Student: How can a small helical binder grip a site that mixes greasy side chains with exposed backbone and charged groups? The target is a DUF6916 domain-containing protein from Xanthomonadales, possibly just one domain of it.

Target sequence: MFDLSQLNPEHFESLVGSELPIVDSHHAFTLKAVARLKSPSPRGEPFALTLAAPAATRGTQGLYRLQHPQLGTLEVFLVPIAPVDGQALFEAVFN

Starting minibinder: SLEEEFYRFMFVIYEQNLNLVGQPEKFFKLVEKTFLRQHGGKPSRKARRAFRRARRRFRREYFDN

Tutor: It needs to cover the nonpolar surface while giving buried polar groups hydrogen-bond partners. All structures and outcomes here come from computer prediction, so real binding may differ.

Student: The first step is F9->I, in the binder's first helix, where the phenylalanine rests on target F77.

Tutor: Computed binding goes up, making this the running best. I9 touches target L63 as well as F77, and binder R8 also settles against L63. A compact, branched side chain probably fits this patch better than a ring.

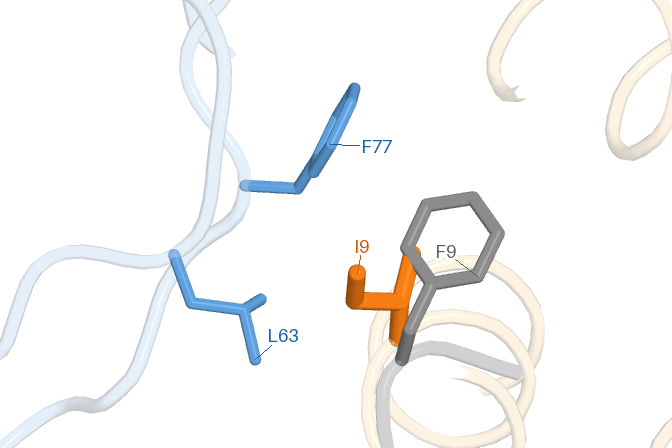
F9->I beside target L63 and F77, with the old side chain gray, the new one orange and target residues blue. Throughout, dashed lines are the polar contacts of just the one model drawn; the discussion ignores those that don't recur across predictions.

Student: What about N17->T, in the loop after that helix? The asparagine hydrogen-bonds to target N95.

Tutor: That is expected to hurt, so N17 stays. Threonine only grazes N95 and binder R8 leaves target L63, although binder N19 gains a backbone hydrogen bond with N95. Threonine may lack the reach, or its branching may disturb the loop.

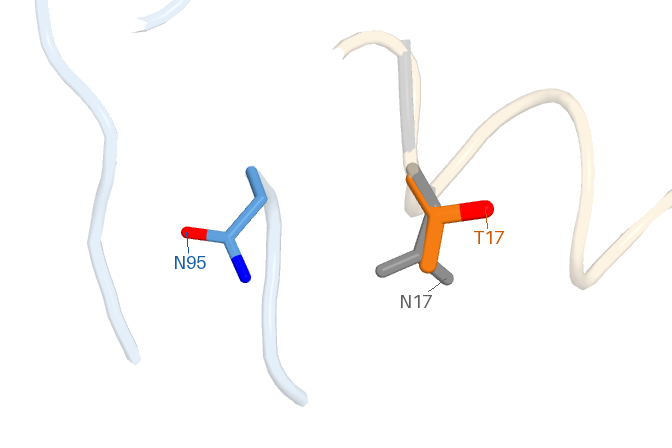
N17->T near target N95.

Student: In the second helix, T34 lies against target F77 and its backbone hydrogen-bonds to Q61. What does T34->H do?

Tutor: It is expected to help and joins the running best. Histidine keeps both contacts, while binder R37 trades packing on target Q61 for a hydrogen bond to the backbone of P80. A flat ring may sit better beside F77.

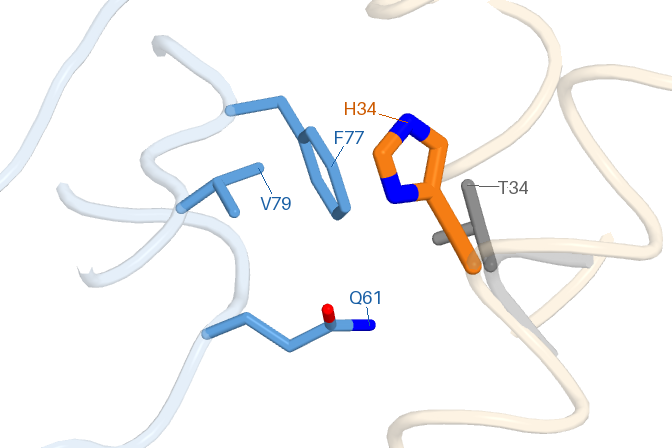
T34->H with target Q61, F77 and V79.

Student: And E15->Q? This first-helix glutamate packs against target L4 and bonds to R43 through its backbone, but sits near the like charge of D3.

Tutor: Computed binding hardly moves, so E15 stays. Glutamine keeps the L4 and R43 contacts and replaces the repulsion with a hydrogen bond to D3. Perhaps water already screens those charges.

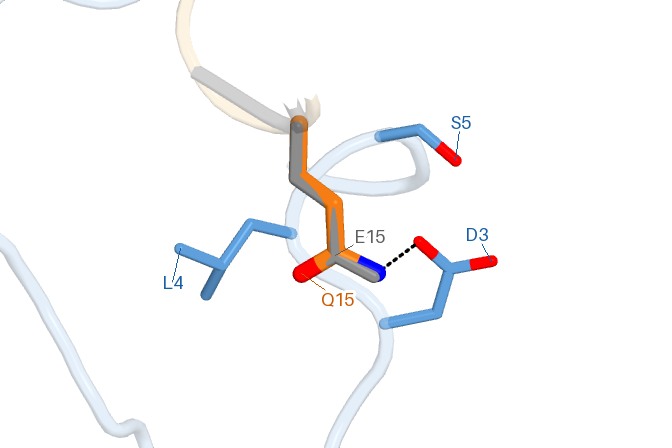
E15->Q with target D3, L4 and S5.

Student: V12, also in the first helix, nestles among target L63, E75, V76 and F77. How does V12->M fare?

Tutor: It is expected to be a much weaker binder and is dropped. Methionine still touches L63 and E75 and reaches L4, but loses V76 and F77. The spot seems to suit a compact, branched group better than a long, flexible one.

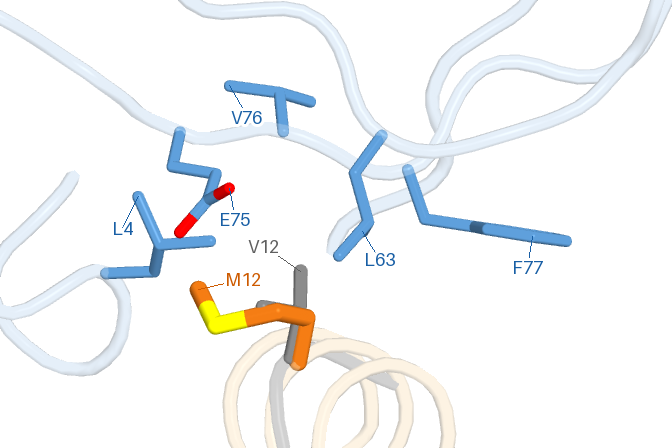
V12->M among target L4, L63, E75, V76 and F77.

Student: Next come E15->D, Q16->R, N17->A and Q38->K together. E15 lies by target D3, L4 and R43, N17 bonds to N95, and second-helix Q38 skims Q61. Q16 packs against L4, F77 and F94 and hydrogen-bonds with R43, F77, V93 and N95.

Tutor: Computed binding falls sharply, and the set is discarded. No reliable bound arrangement emerges, so there are no new contacts to read. Losing the well-connected Q16 is a plausible cause, but this step cannot isolate it.

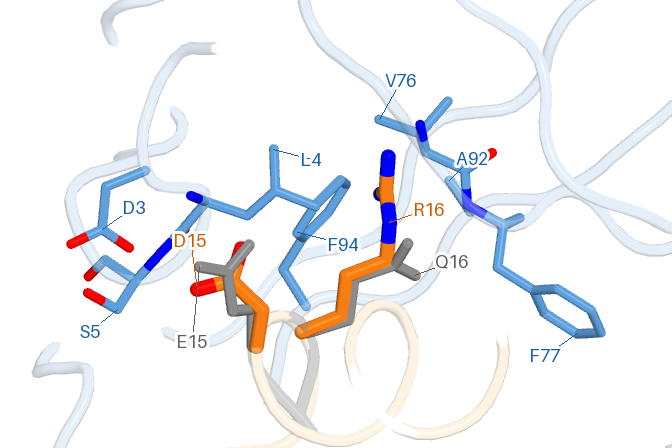
Q16->R and E15->D, overlaid on the earlier pose, near target D3, L4, F77 and F94.

Student: What of V12->S, E15->D, L18->M and R37->E? V12 sits by target L63 and F77, E15 by L4, and R37 bonds to P80. Loop residue L18 touches S5, P42 and R43 and pairs its backbone with N95.

Tutor: Together they are expected to hurt badly, and none is kept. M18 preserves leucine's contacts, but S12 exchanges its packing for a hydrogen bond to the E75 backbone. D15 loses L4 while staying near D3, and E37 loses P80. Lost nonpolar contact probably contributes.

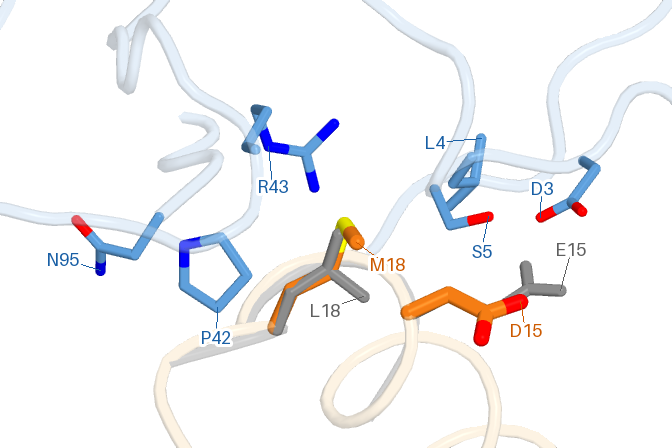
L18->M and E15->D with target D3, L4, S5, P42, R43 and N95.

Student: I13, in the first helix, leans on target F77. Does I13->L matter?

Tutor: Computed binding is essentially unchanged, so the running best stands. Leucine leans on F77 too, suggesting that either branching pattern covers the ring adequately.

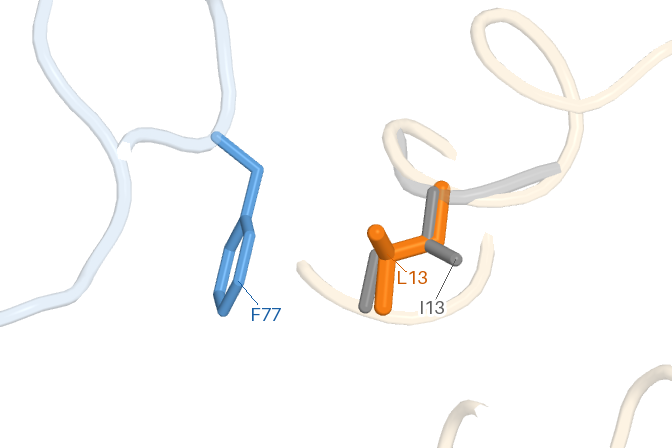
I13->L beside target F77.

Student: Now take I9->L, V12->I, L18->V and H34->Y. The old residues 9, 12 and 34 surround target F77, and L18 lies against S5, P42 and R43.

Tutor: The result is expected to bind about equally well and is not adopted. L9 and V18 keep their predecessors' contacts, and I12 loses only F77. Y34 adds target V79, while binder E15 now packs against D3. Similar shapes seem tolerated, though gains and losses could be cancelling.

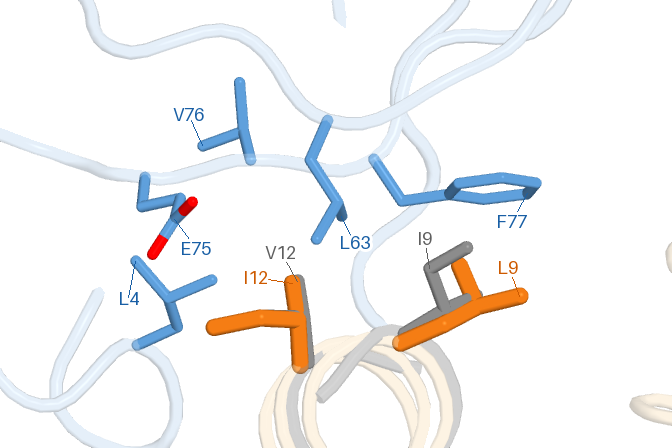
V12->I and I9->L with target L4, L63, E75, V76 and F77.

Student: What about H34->Y alone, replacing the histidine that contacts target Q61 and F77?

Tutor: Again computed binding holds level, and H34 stays. Tyrosine keeps those contacts and reaches V79, but binder R37 loses its bond to target P80. The two effects may offset each other.

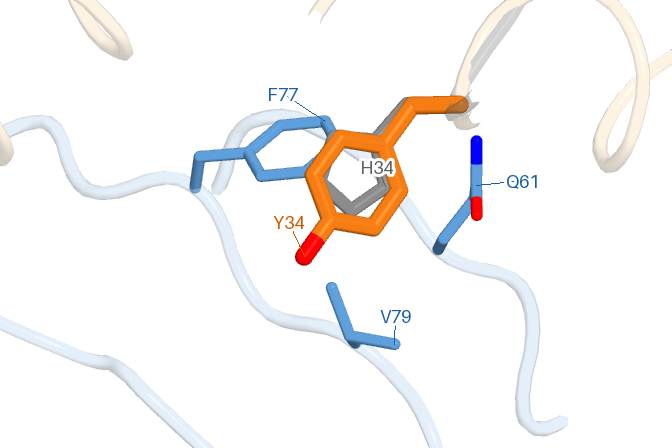
H34->Y with target Q61, F77 and V79.

Student: The next step combines V12->N, I13->R, L18->A and H34->T. Residues 12, 13 and 34 all touch target F77, and L18 covers P42 and its neighbors.

Tutor: This is expected to be a far weaker binder, with no dependable docked structure, and it is set aside. Putting polar groups against a greasy patch while trimming L18 could explain that, although no single edit can be blamed.

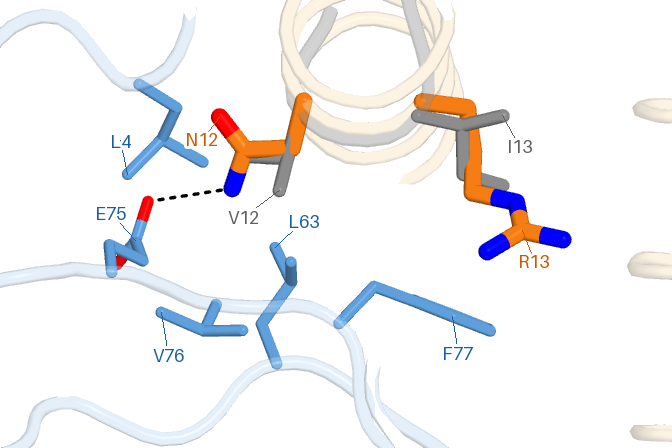
V12->N and I13->R with target L4, L63, E75, V76 and F77.

Student: How about I13->F, E15->F, N17->L and H34->F? I13 and H34 flank target F77, E15 touches L4, and N17 bonds to N95.

Tutor: Computed binding drops steeply, so the running best is unchanged. The binder finds no convincing placement. The added rings may crowd the interface, and leucine's side chain cannot hydrogen-bond, but both explanations are guesses.

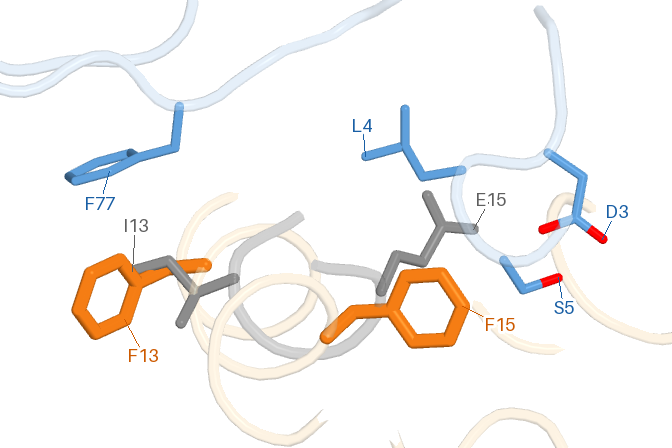
E15->F and I13->F with target D3, L4, S5 and F77.

Student: And I9->W, V12->L, N19->M and H34->M? I9 and V12 share target L63 and F77, loop residue N19 rests on N95, and H34 meets Q61 and F77.

Tutor: These are expected to hurt greatly and are not carried forward. The bound position is too uncertain to give contacts. Tryptophan and leucine may overfill the space around L63, though the other edits could matter too.

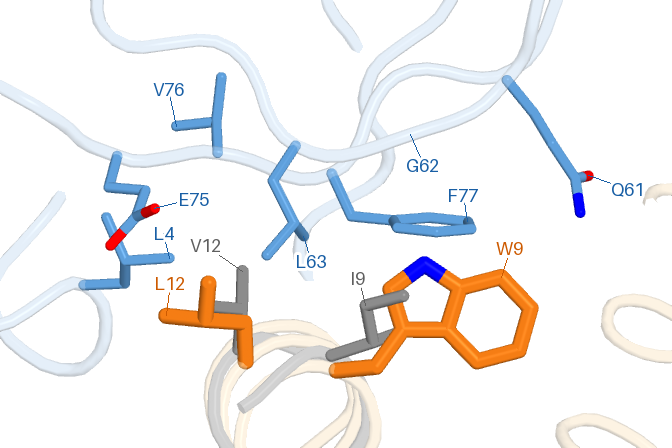
V12->L and I9->W near target L63, E75, V76 and F77.

Student: Q38 makes only glancing contact with target Q61. What happens with Q38->Y?

Tutor: It is expected to make little difference, so Q38 remains. Tyrosine packs against target T60 and Q61, but extra contact with this polar surface apparently adds little.

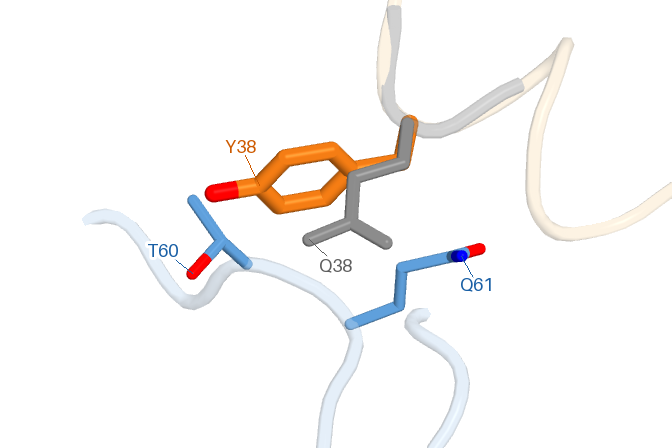
Q38->Y beside target T60 and Q61.

Student: Back at the histidine touching target Q61 and F77, what does H34->I do?

Tutor: Computed binding goes down, and histidine stays. Isoleucine keeps both contacts, but binder R37 leaves target P80 and returns to Q61, as it was with threonine. Tyrosine lost the P80 bond without a net penalty, so shape probably matters too: here histidine and tyrosine outdo side chains that branch close to the backbone.

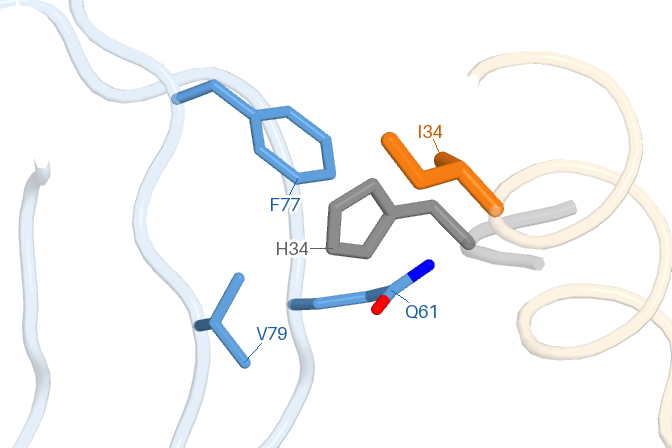
H34->I with target Q61, F77 and V79.

Student: Consider I13->L, N19->H, V21->R and Q38->A. I13 touches target F77, N19 touches N95, loop residue V21 has no lasting target contact, and Q38 brushes Q61.

Tutor: This is expected to be a stronger binder, and all four edits enter the running best. L13 stays on F77, while H19 packs against P42 and N95 and pairs its backbone with N95. R21 grazes S5, A38 packs against Q61, and binder N17 loses its bond to N95. Since I13->L alone was neutral, the fuller contact at H19 is a tempting explanation, but its share is unknown.

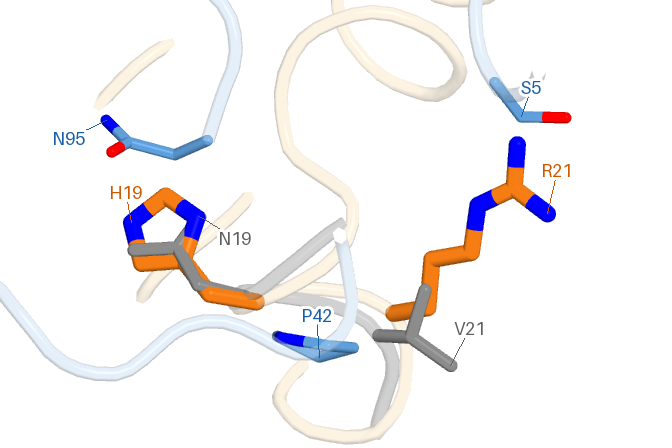
N19->H and V21->R with target S5, P42 and N95.

Student: What about Q16->R alone? This first-helix glutamine sits among target L4, F77 and F94, with hydrogen bonds that include the backbones of F77 and V93.

Tutor: Computed binding plunges, with no trustworthy complex, so Q16 stays. Glutamine's amide both donates and accepts hydrogen bonds, which suits exposed backbone. Arginine's side chain only donates, and it probably forces a bulky charge into a snug space.

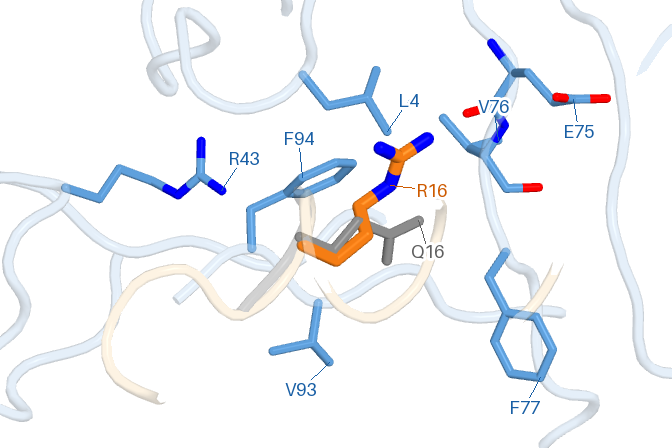
Q16->R, overlaid on the earlier pose, near target L4, F77, V93 and F94.

Student: How does E15->Q fare in this running best? E15 still lies by target D3, L4 and R43, and now also bonds to the L4 backbone.

Tutor: Computed binding again stays about the same, and E15 is retained. Glutamine keeps the L4 and R43 contacts and hydrogen-bonds to D3, reinforcing the idea that this repulsion costs little.

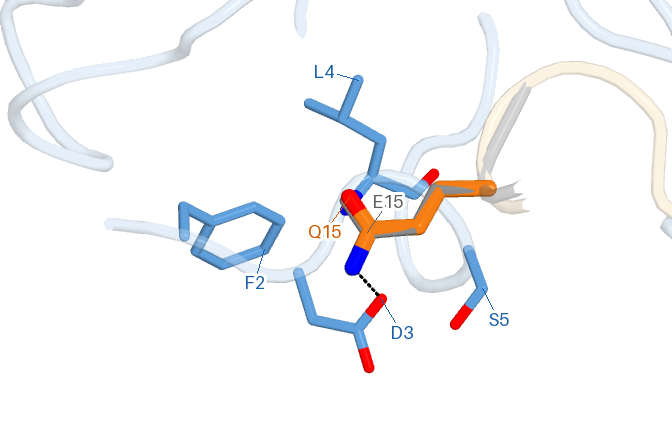
E15->Q with target F2, D3, L4 and S5.

Student: Then there are L13->Q, L18->P, H19->D and R53->K. L13 covers target F77, L18 and H19 both touch P42 and pair their backbones with N95, and third-helix R53 has no regular target contact.

Tutor: The combination is expected to be a much weaker binder and is dropped. No credible binding arrangement remains. Proline lacks a backbone NH and could disrupt the pairing with N95, while glutamine and aspartate offer less nonpolar surface. Their separate effects are unresolved.

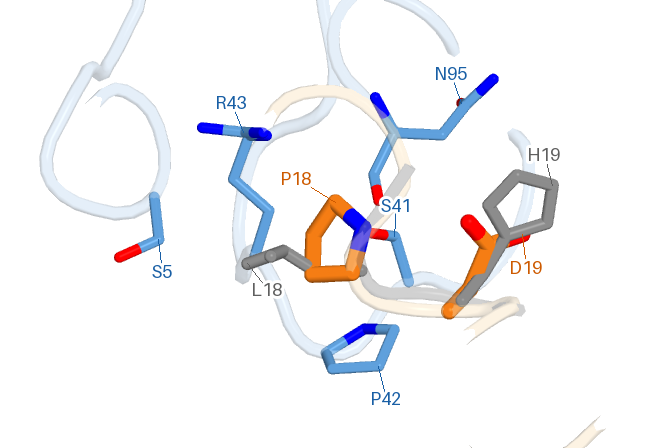
L18->P and H19->D, overlaid on the earlier pose, near target S5, P42, R43 and N95.

Student: Which design comes out best overall?

Tutor: The one carrying F9->I, I13->L, N19->H, V21->R, T34->H and Q38->A. Its interface is confidently modelled, and it is expected to be a much stronger binder than the start.

Final sequence: SLEEEFYRIMFVLYEQNLHLRGQPEKFFKLVEKHFLRAHGGKPSRKARRAFRRARRRFRREYFDN

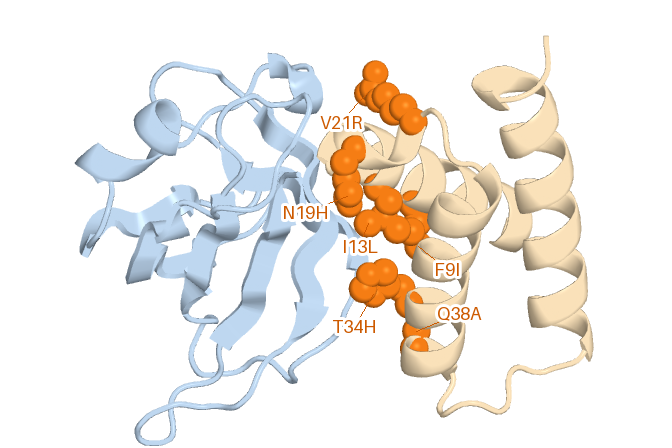
The final complex, with the target pale blue, the binder pale orange and side chains that differ from the start as orange spheres.

Student: So what does this target want from a binder?

Tutor: The predictions favor branched nonpolar side chains at binder positions 9, 12 and 13, covering target L63 and F77, with R8 forming a salt bridge to E75. They favor glutamine at 16 to satisfy the target's exposed backbone, and histidine or tyrosine at 34 beside F77. In the loop, the best design sets L18 and H19 against target P42, with their backbones paired to N95.

The predictions are indifferent to glutamate versus glutamine at 15, or glutamine versus tyrosine at 38. They most clearly disfavor methionine at 12 and arginine at 16, followed by threonine at 17 and isoleucine at 34. Combined edits also caution, less conclusively, against polar or oversized groups along the first helix's greasy face and proline at 18.